# Mutating a minibinder against a bacterial DUF2442 protein

The target is a bacterial protein containing a DUF2442 domain.

Target sequence: MVRVRSVEIEPNFHLRLTFTNGETRCFDMRPYLDLPVFRRLRDPAFFALAHVEYGTVVWPGAIDIAPETLYERSMAVVRTETSHHA

The starting binder is a helical protein of 77 residues: QRLSADELIDRFHRDHFAFQMRGPQSVEDILAFANRFYEENGLDARLEPPAGPGLYEEALASFRRRVMAAIKERARQ

In silico complex, binder last:
């Protein structure tokens, strides 16, 4: 089971995530901001309050996202040197 | 089979995210979600409505912590 290890805020409502499997991925939160539960995240100051609890990303007010969604819907940060022969 | 604490945490996050995706959530909806999660997973816990309106924000802010505490308590039994 993959879980989030760390979260950092990036521009345009993106999250940079590291996962327990060693991957770094970038997640675009913008598709979710029209949902009622996530509308508070449109405030950049509130969005920046993201932190990791129990292996996923959480905001105040118990707003969270399943870690499998964060993993499956994110884009890998380019990792070409891990798979090439130098 | 009885789920481990880690498996219950994973199930909670999946179920809670799906619940959030379904629409707007009142405090009452969140309490019902948490209490159903407890019952379905054999957790000896309950969330009660707050005593007054000023406590609603605290109930919302703490409900994850309370679910996680219930999962951990069961793992110690």
């Amino acid at each position: 089971m993959v879980r989030v290890r760390s979260v950092e805020i990036e521009p345009n409502f993106h999250l940079r995530l590291t996962f327990t499997n060693g991957e770094t991925r970038c997640f675009d939160m913008r598709p979710y901001l029209d949902l009622p539960v996530f509308r508070r995240l449109r405030d950049p100051a509130f969005f920046a309050l993201a932190h990791v609890e129990y292996g996923t990303v959480v905001w105040p007010g118990a707003i969270d996202i399943a870690p499998e969604t964060l993993y499956e819907r994110s884009m890998a940060v380019v990792r070409t040197e891990t798979s090439h022969h130098a | 089979q009885r789920l481990s604490a880690d498996e219950l945490i994973d199930r909670f996050h999946r179920d809670h995210f799906a619940f959030q995706m379904r629409g707007p959530q009142s405090v009452e909806d969140i309490l019902a979600f948490a209490n159903r999660f407890y019952e379905e997973n054999g957790l000896d816990a309950r969330l009660e409505p707050p005593a007054g309106p000023g406590l609603y924000e605290e109930a919302l802010a703490s409900f994850r912590r309370r679910v996680m505490a219930a999962i951990k308590e069961r793992a110690r039994q």

The site mixes hydrophobic side chains, including the target's Leu35, Val37, Phe38 and Tyr54, with charged ones such as Arg3, Glu53 and Asp64. The binder meets it mainly with its first and third helices.

All structures and binding outcomes here are predictions, not measurements. Each mutant is made from the baseline, the best binder so far, and compared with it.

## R14H and R64V

What happens when two arginines shrink? Predicted affinity falls sharply. Binder Arg64 forms salt bridges with the target's Glu53 and Asp64, hydrogen bonds to the Glu53 backbone and rests against Val58. Valine only leans on Asp64. Position 14 grazes the target either way, so the lost charge pairing is the likelier cause.

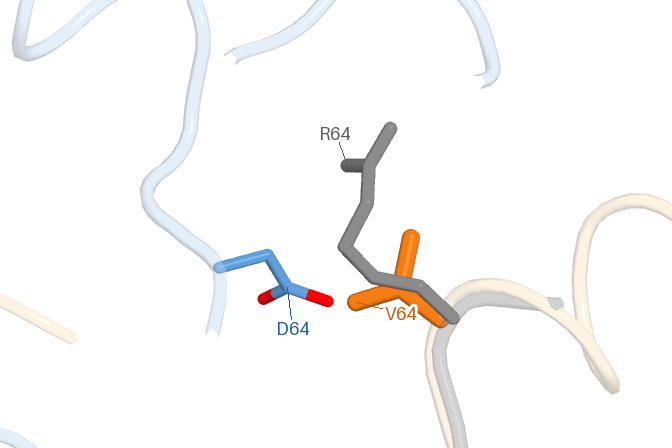
R64V by target Asp64, with the old binder laid onto the new pose, the old side chain gray, the new one orange and the target blue. Each close-up shows one of several predicted models, with close polar atoms joined by dashes; the text goes by what most predictions agree on, which may be fewer bonds.

## D10E and M21V

How does a longer acid fare alongside a shorter hydrophobic residue? The mutant ranks far lower, with no reliable placement on the target. In the baseline, binder Asp10 pairs with the target's Arg3 and touches Met1, while binder Met21 reaches target Leu35. Both mutations alter reach, and either could be responsible.

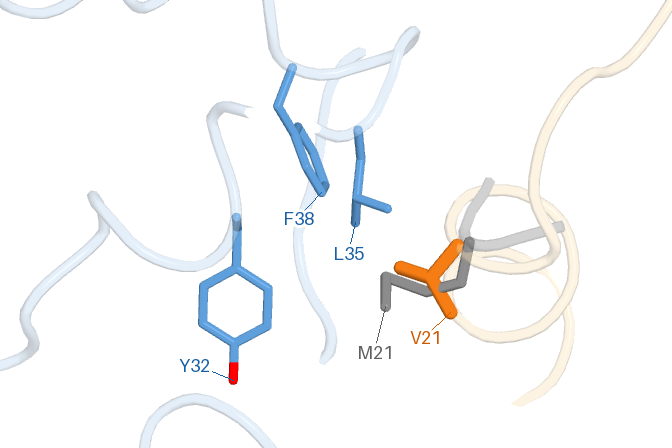
M21V with target Tyr32, Leu35 and Phe38.

## R64F and K72L

Can hydrophobic residues replace two positive charges on the third helix? Predicted affinity drops steeply, and the binding pose becomes uncertain. Phenylalanine cannot reproduce binder Arg64's salt bridges, and leucine cannot supply binder Lys72's hydrogen bond to target Tyr54. Greasy bulk seems a poor substitute for these polar groups.

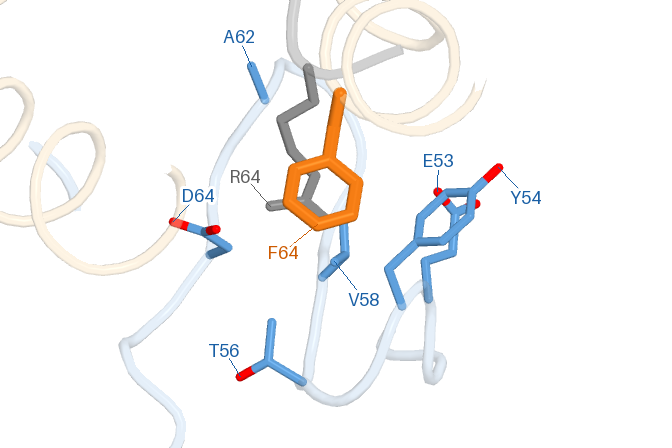
R64F with target Glu53, Tyr54, Val58 and Asp64.

## Q20R

What does arginine do at position 20? Here it underperforms badly in silico. Binder Gln20 hydrogen bonds to both the side chain and backbone of target Asp64. Arginine stays against target Val37 but bonds to the Ala62 backbone instead. Other contacts shift too: binder Phe63 leaves target Ala62, and binder Arg64 loses its backbone bond to target Glu53. The longer side chain may unsettle this baseline's fit.

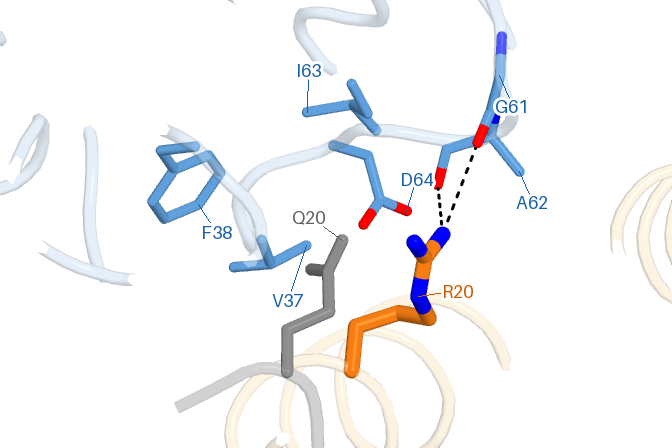
Q20R with target Val37, Phe38, Ala62 and Asp64.

## Q20R and I30F

And with a larger residue in the second helix as well? This pair also ranks far below the baseline, without a dependable pose. Binder Ile30 has no regular contact with the target, so phenylalanine would presumably act through the binder's own packing. Since Q20R alone already ranks far lower, little can be said about I30F.

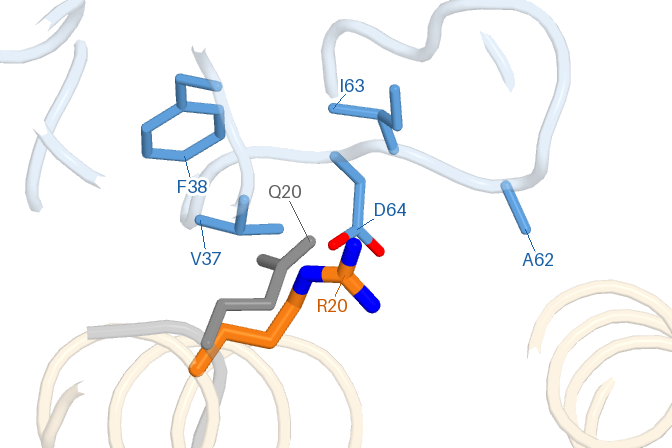
Q20R with target Val37, Phe38 and Asp64.

## P24D

What if a loop proline becomes an acid? Predicted affinity increases, and P24D enters the baseline. Binder Pro24 rests against target Pro36, whereas aspartate finds no lasting partner. Binder His16 also loses its packing against target Asp64, though it keeps the hydrogen bond. These contacts do not explain the gain; a more flexible loop is one possibility.

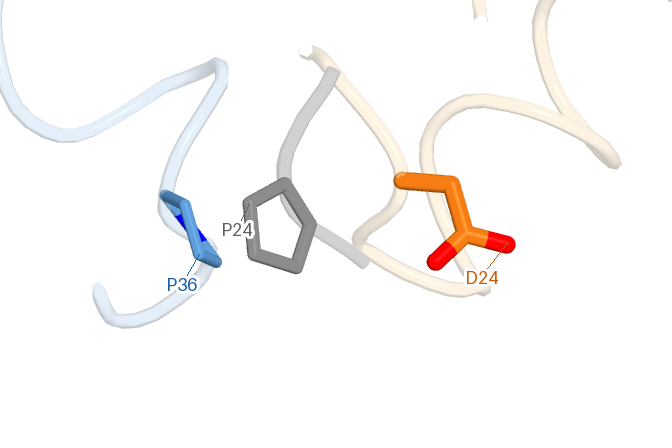
P24D beside target Pro36.

## H16L and Q20R

How do leucine at 16 and arginine at 20 work together? Predicted affinity decreases greatly, and no convincing complex emerges. Binder His16 and Gln20 both hydrogen bond to target Asp64, the latter through its backbone. Leucine's side chain cannot make such a bond, so changing both may leave that acid poorly accommodated.

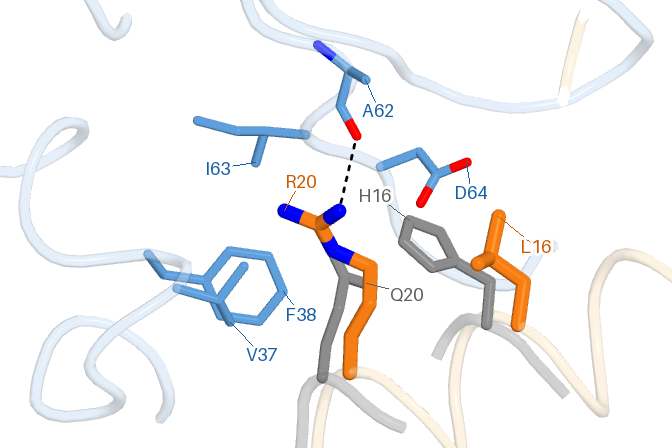
H16L and Q20R with target Val37, Ala62 and Asp64.

## F63Q

Can glutamine stand in for an aromatic ring? The mutant ranks lower. Binder Phe63 lies against target Ala62, and glutamine makes no consistent contact. A broad nonpolar ring probably covers that small methyl group better than a flexible, polar side chain can.

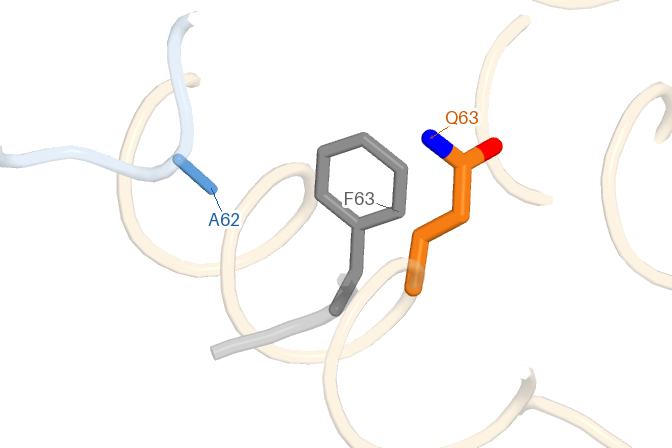
F63Q beside target Ala62.

## R64E

What does reversing the charge at 64 do? Predicted affinity plunges, and the binder has no trustworthy pose. Glutamate replaces the arginine that bridges the target's Glu53 and Asp64, which would put an acid next to other acids. This lone mutation supports the idea that losing Arg64 also hurts in the valine and phenylalanine mutants.

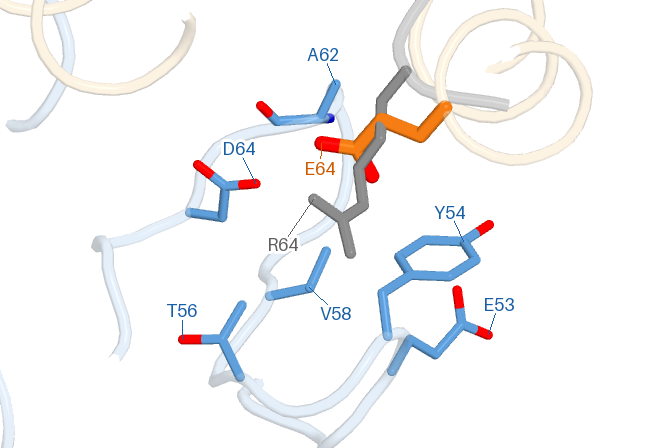
R64E with target Glu53, Val58 and Asp64.

## R14H and Q20R

What about histidine at 14 with arginine at 20? The pair outperforms the baseline in silico, and both mutations are carried forward. Binder His14 hydrogen bonds to target Glu68, replacing the salt bridge Arg14 makes in the Asp24 baseline. Binder Arg20 stays against target Val37 and moves its backbone hydrogen bond from Asp64 to Ala62. Binder Leu60 gains contact with target Gly61, while binder Lys72 loses its bond to target Tyr54.

Each mutation has appeared in much lower-ranked mutants, and the contacts of Arg20 are the same as when Q20R stands alone. Its value therefore seems to depend on its company, perhaps His14, Asp24 or both.

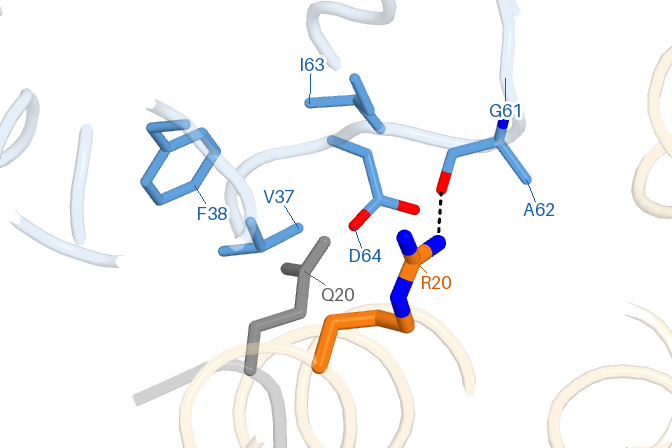
Q20R with target Val37, Gly61, Ala62 and Asp64.

## D6E

Does an extra methylene matter at position 6? Predicted affinity is essentially unchanged, and the baseline keeps aspartate. Binder Asp6 meets target Arg3 through a salt bridge, a backbone hydrogen bond and side-chain packing. Glutamate only brushes it. Binder Asp10 also pairs with that arginine, which may cushion the loss.

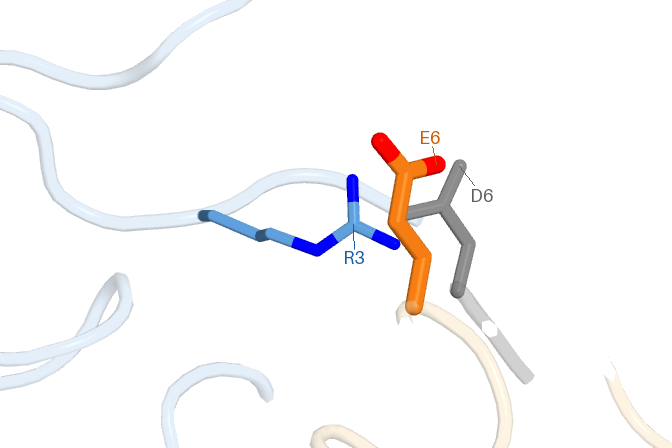
D6E beside target Arg3.

## D6E and Y56E

What if position 56 becomes glutamate too? The mutant ranks far lower. Binder Glu6 keeps a backbone hydrogen bond to target Arg3, and position 56 has no persistent target contact with either side chain. However, binder Leu60 and Phe63 lose their contacts with the target's Gly61 and Ala62. Because D6E alone is neutral, suspicion falls on Y56E, which may disturb how the third helix sits.

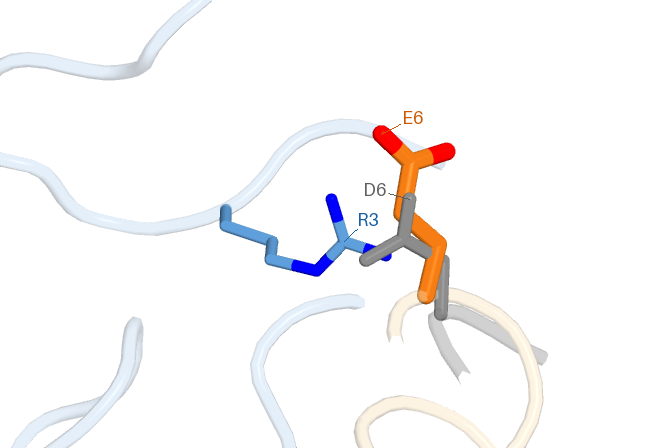
D6E with target Arg3.

## D6F

How does an aromatic ring fare at position 6? Predicted affinity falls a long way, leaving the pose unresolved. Phenylalanine removes the negative charge facing target Arg3 and adds bulk. Given that glutamate is tolerated on its own, this position seems to prefer an acid without being strict about length.

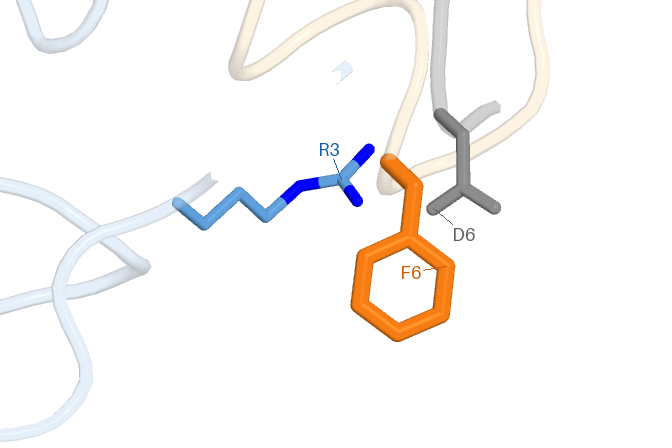
D6F beside target Arg3.

## D29E and F37W

What comes of enlarging two residues in the second helix? Predicted affinity rises, and both join the baseline. Neither position holds a contact with the target, before or after. Elsewhere, binder Asp24 gains a salt bridge to target Arg39, binder Ile9 returns to target Tyr54, and binder Arg64 regains its backbone bond to target Glu53. Binder Asp6 gives up its salt bridge. The effect looks indirect, perhaps through helix packing, and cannot be assigned to either mutation.

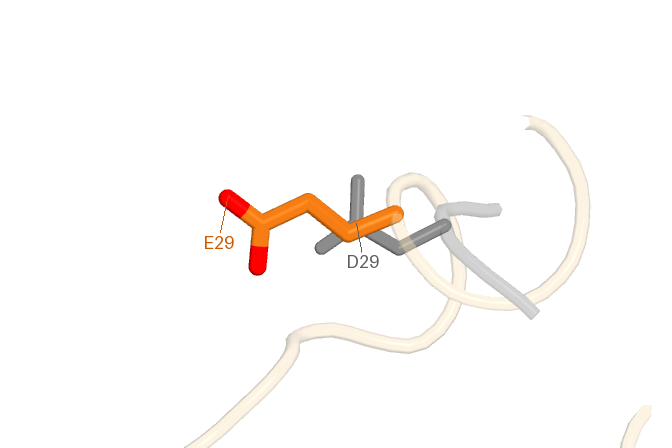
D29E, with no target residue close enough to be drawn.

## H14R and K72I

What follows from restoring Arg14 while putting isoleucine at 72? Predicted affinity decreases. Binder Arg14 forms a salt bridge with target Glu68 in place of histidine's hydrogen bond. Binder Lys72, which in this baseline both touches and hydrogen bonds to target Tyr54, gives way to a shorter residue that does neither. Binder Ile9 leaves the same tyrosine. Poorer cover of that ring is a plausible cause, but the mutations are not separated.

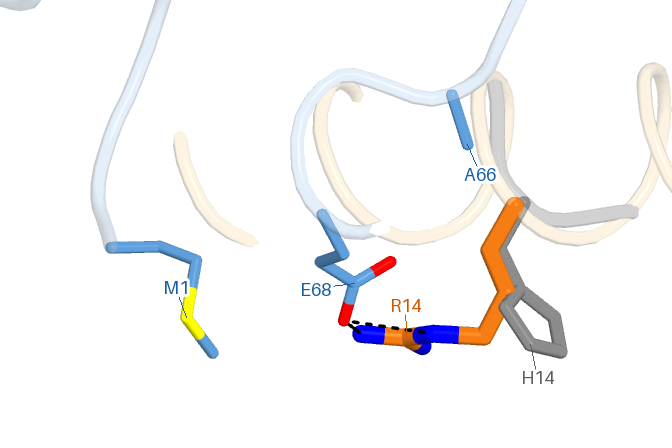
H14R with target Met1, Ala66 and Glu68.

## I9G and F12V

What does trimming two hydrophobic residues in the first helix do? The mutant underperforms heavily in silico and has no credible pose. Glycine removes binder Ile9's side chain from target Tyr54 and tends to destabilize helices. Binder Phe12 only skims target Asp64, but it could support the binder's fold, so both mutations remain suspects.

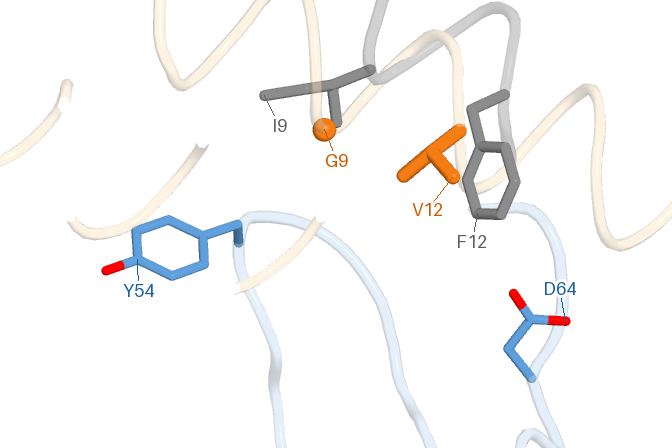
I9G and F12V with target Tyr54 and Asp64.

## F12Y and R20Q

How does tyrosine at 12 combine with a return to glutamine at 20? Predicted affinity drops substantially. Binder Tyr12 uses its hydroxyl to hydrogen bond to target Asp64. Binder Gln20 still touches target Val37 but lacks arginine's bond to the Ala62 backbone, and binder Asp24 loses its salt bridge to target Arg39. Whichever mutation is responsible, a new hydrogen bond does not guarantee a higher rank.

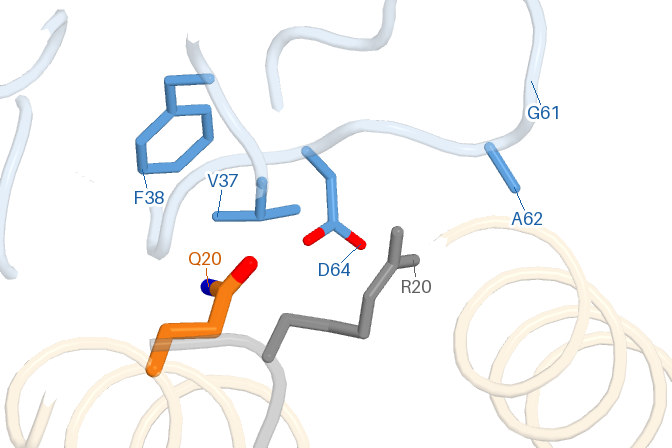
R20Q with target Val37, Ala62 and Asp64.

## R20I and M21D

What if position 20 turns hydrophobic and 21 turns acidic? The mutant ranks much lower, and its placement is uncertain. Isoleucine cannot make binder Arg20's side-chain hydrogen bond to target Ala62. Aspartate puts a charge where binder Met21 meets the nonpolar Leu35 of the target. Either mismatch could account for the drop.

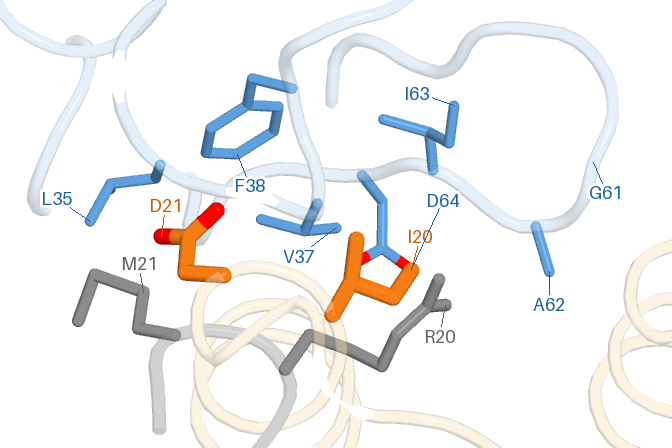
R20I and M21D laid onto the earlier design's pose, with target Leu35, Val37 and Ala62.

## D10E

What does lengthening the acid at 10 do by itself? Predicted affinity falls sharply. Binder Glu10 lies against target Met1 and loses aspartate's salt bridge to Arg3, although binder Asp6 picks one up. Farther away, binder Asp24, Leu60 and Phe63 lose contacts. Length apparently matters here as well as charge, which may also explain the result for D10E with M21V.

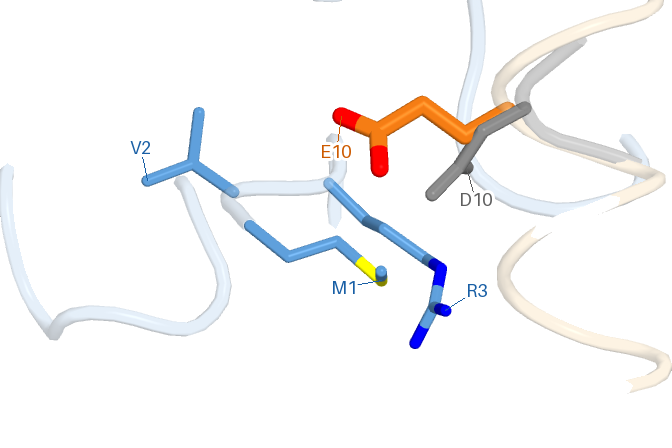
D10E with target Met1, Val2 and Arg3.

## What this target wants from a binder

The best design carries R14H, Q20R, P24D, D29E and F37W. It ranks far above the start, with a confidently predicted interface.

Its sequence: QRLSADELIDRFHHDHFAFRMRGDQSVEEILAFANRWYEENGLDARLEPPAGPGLYEEALASFRRRVMAAIKERARQ

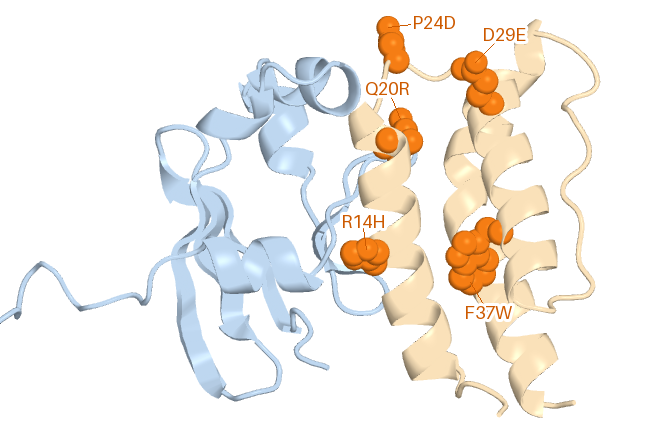
The final complex, with the target pale blue, the binder pale orange and side chains that differ from the start as orange spheres.

The predictions favor well-placed charges. Binder position 64 wants arginine, facing the target's Glu53 and Asp64. Near target Arg3, binder position 10 wants aspartate specifically, while position 6 accepts either acid.

Nonpolar contacts fill out the modelled interface. Binder Phe63 covers target Ala62 and outranks glutamine. Binder Ile9, His13, Met68 and Lys72 surround target Tyr54, and binder Met21 meets target Leu35. Binder Phe17 sits against the target's Phe38, Ile65, Ala66 and Thr69. Of these, positions 13, 17 and 68 are untested, and 9, 21 and 72 change only in pairs with other mutations.

The predictions also favor binder His14 and Arg20 together, bonding to the target's Glu68 and Ala62, with binder His16 bonding to target Asp64. Aspartate is preferred to proline in the loop at 24, and Glu29 with Trp37 helps from outside the interface.

They argue against replacing Arg64, lengthening Asp10, putting phenylalanine at 6 or, probably, glutamate at 56. They also warn against judging a mutation apart from its background: Q20R ranks far lower on the starting binder, yet belongs to the best design.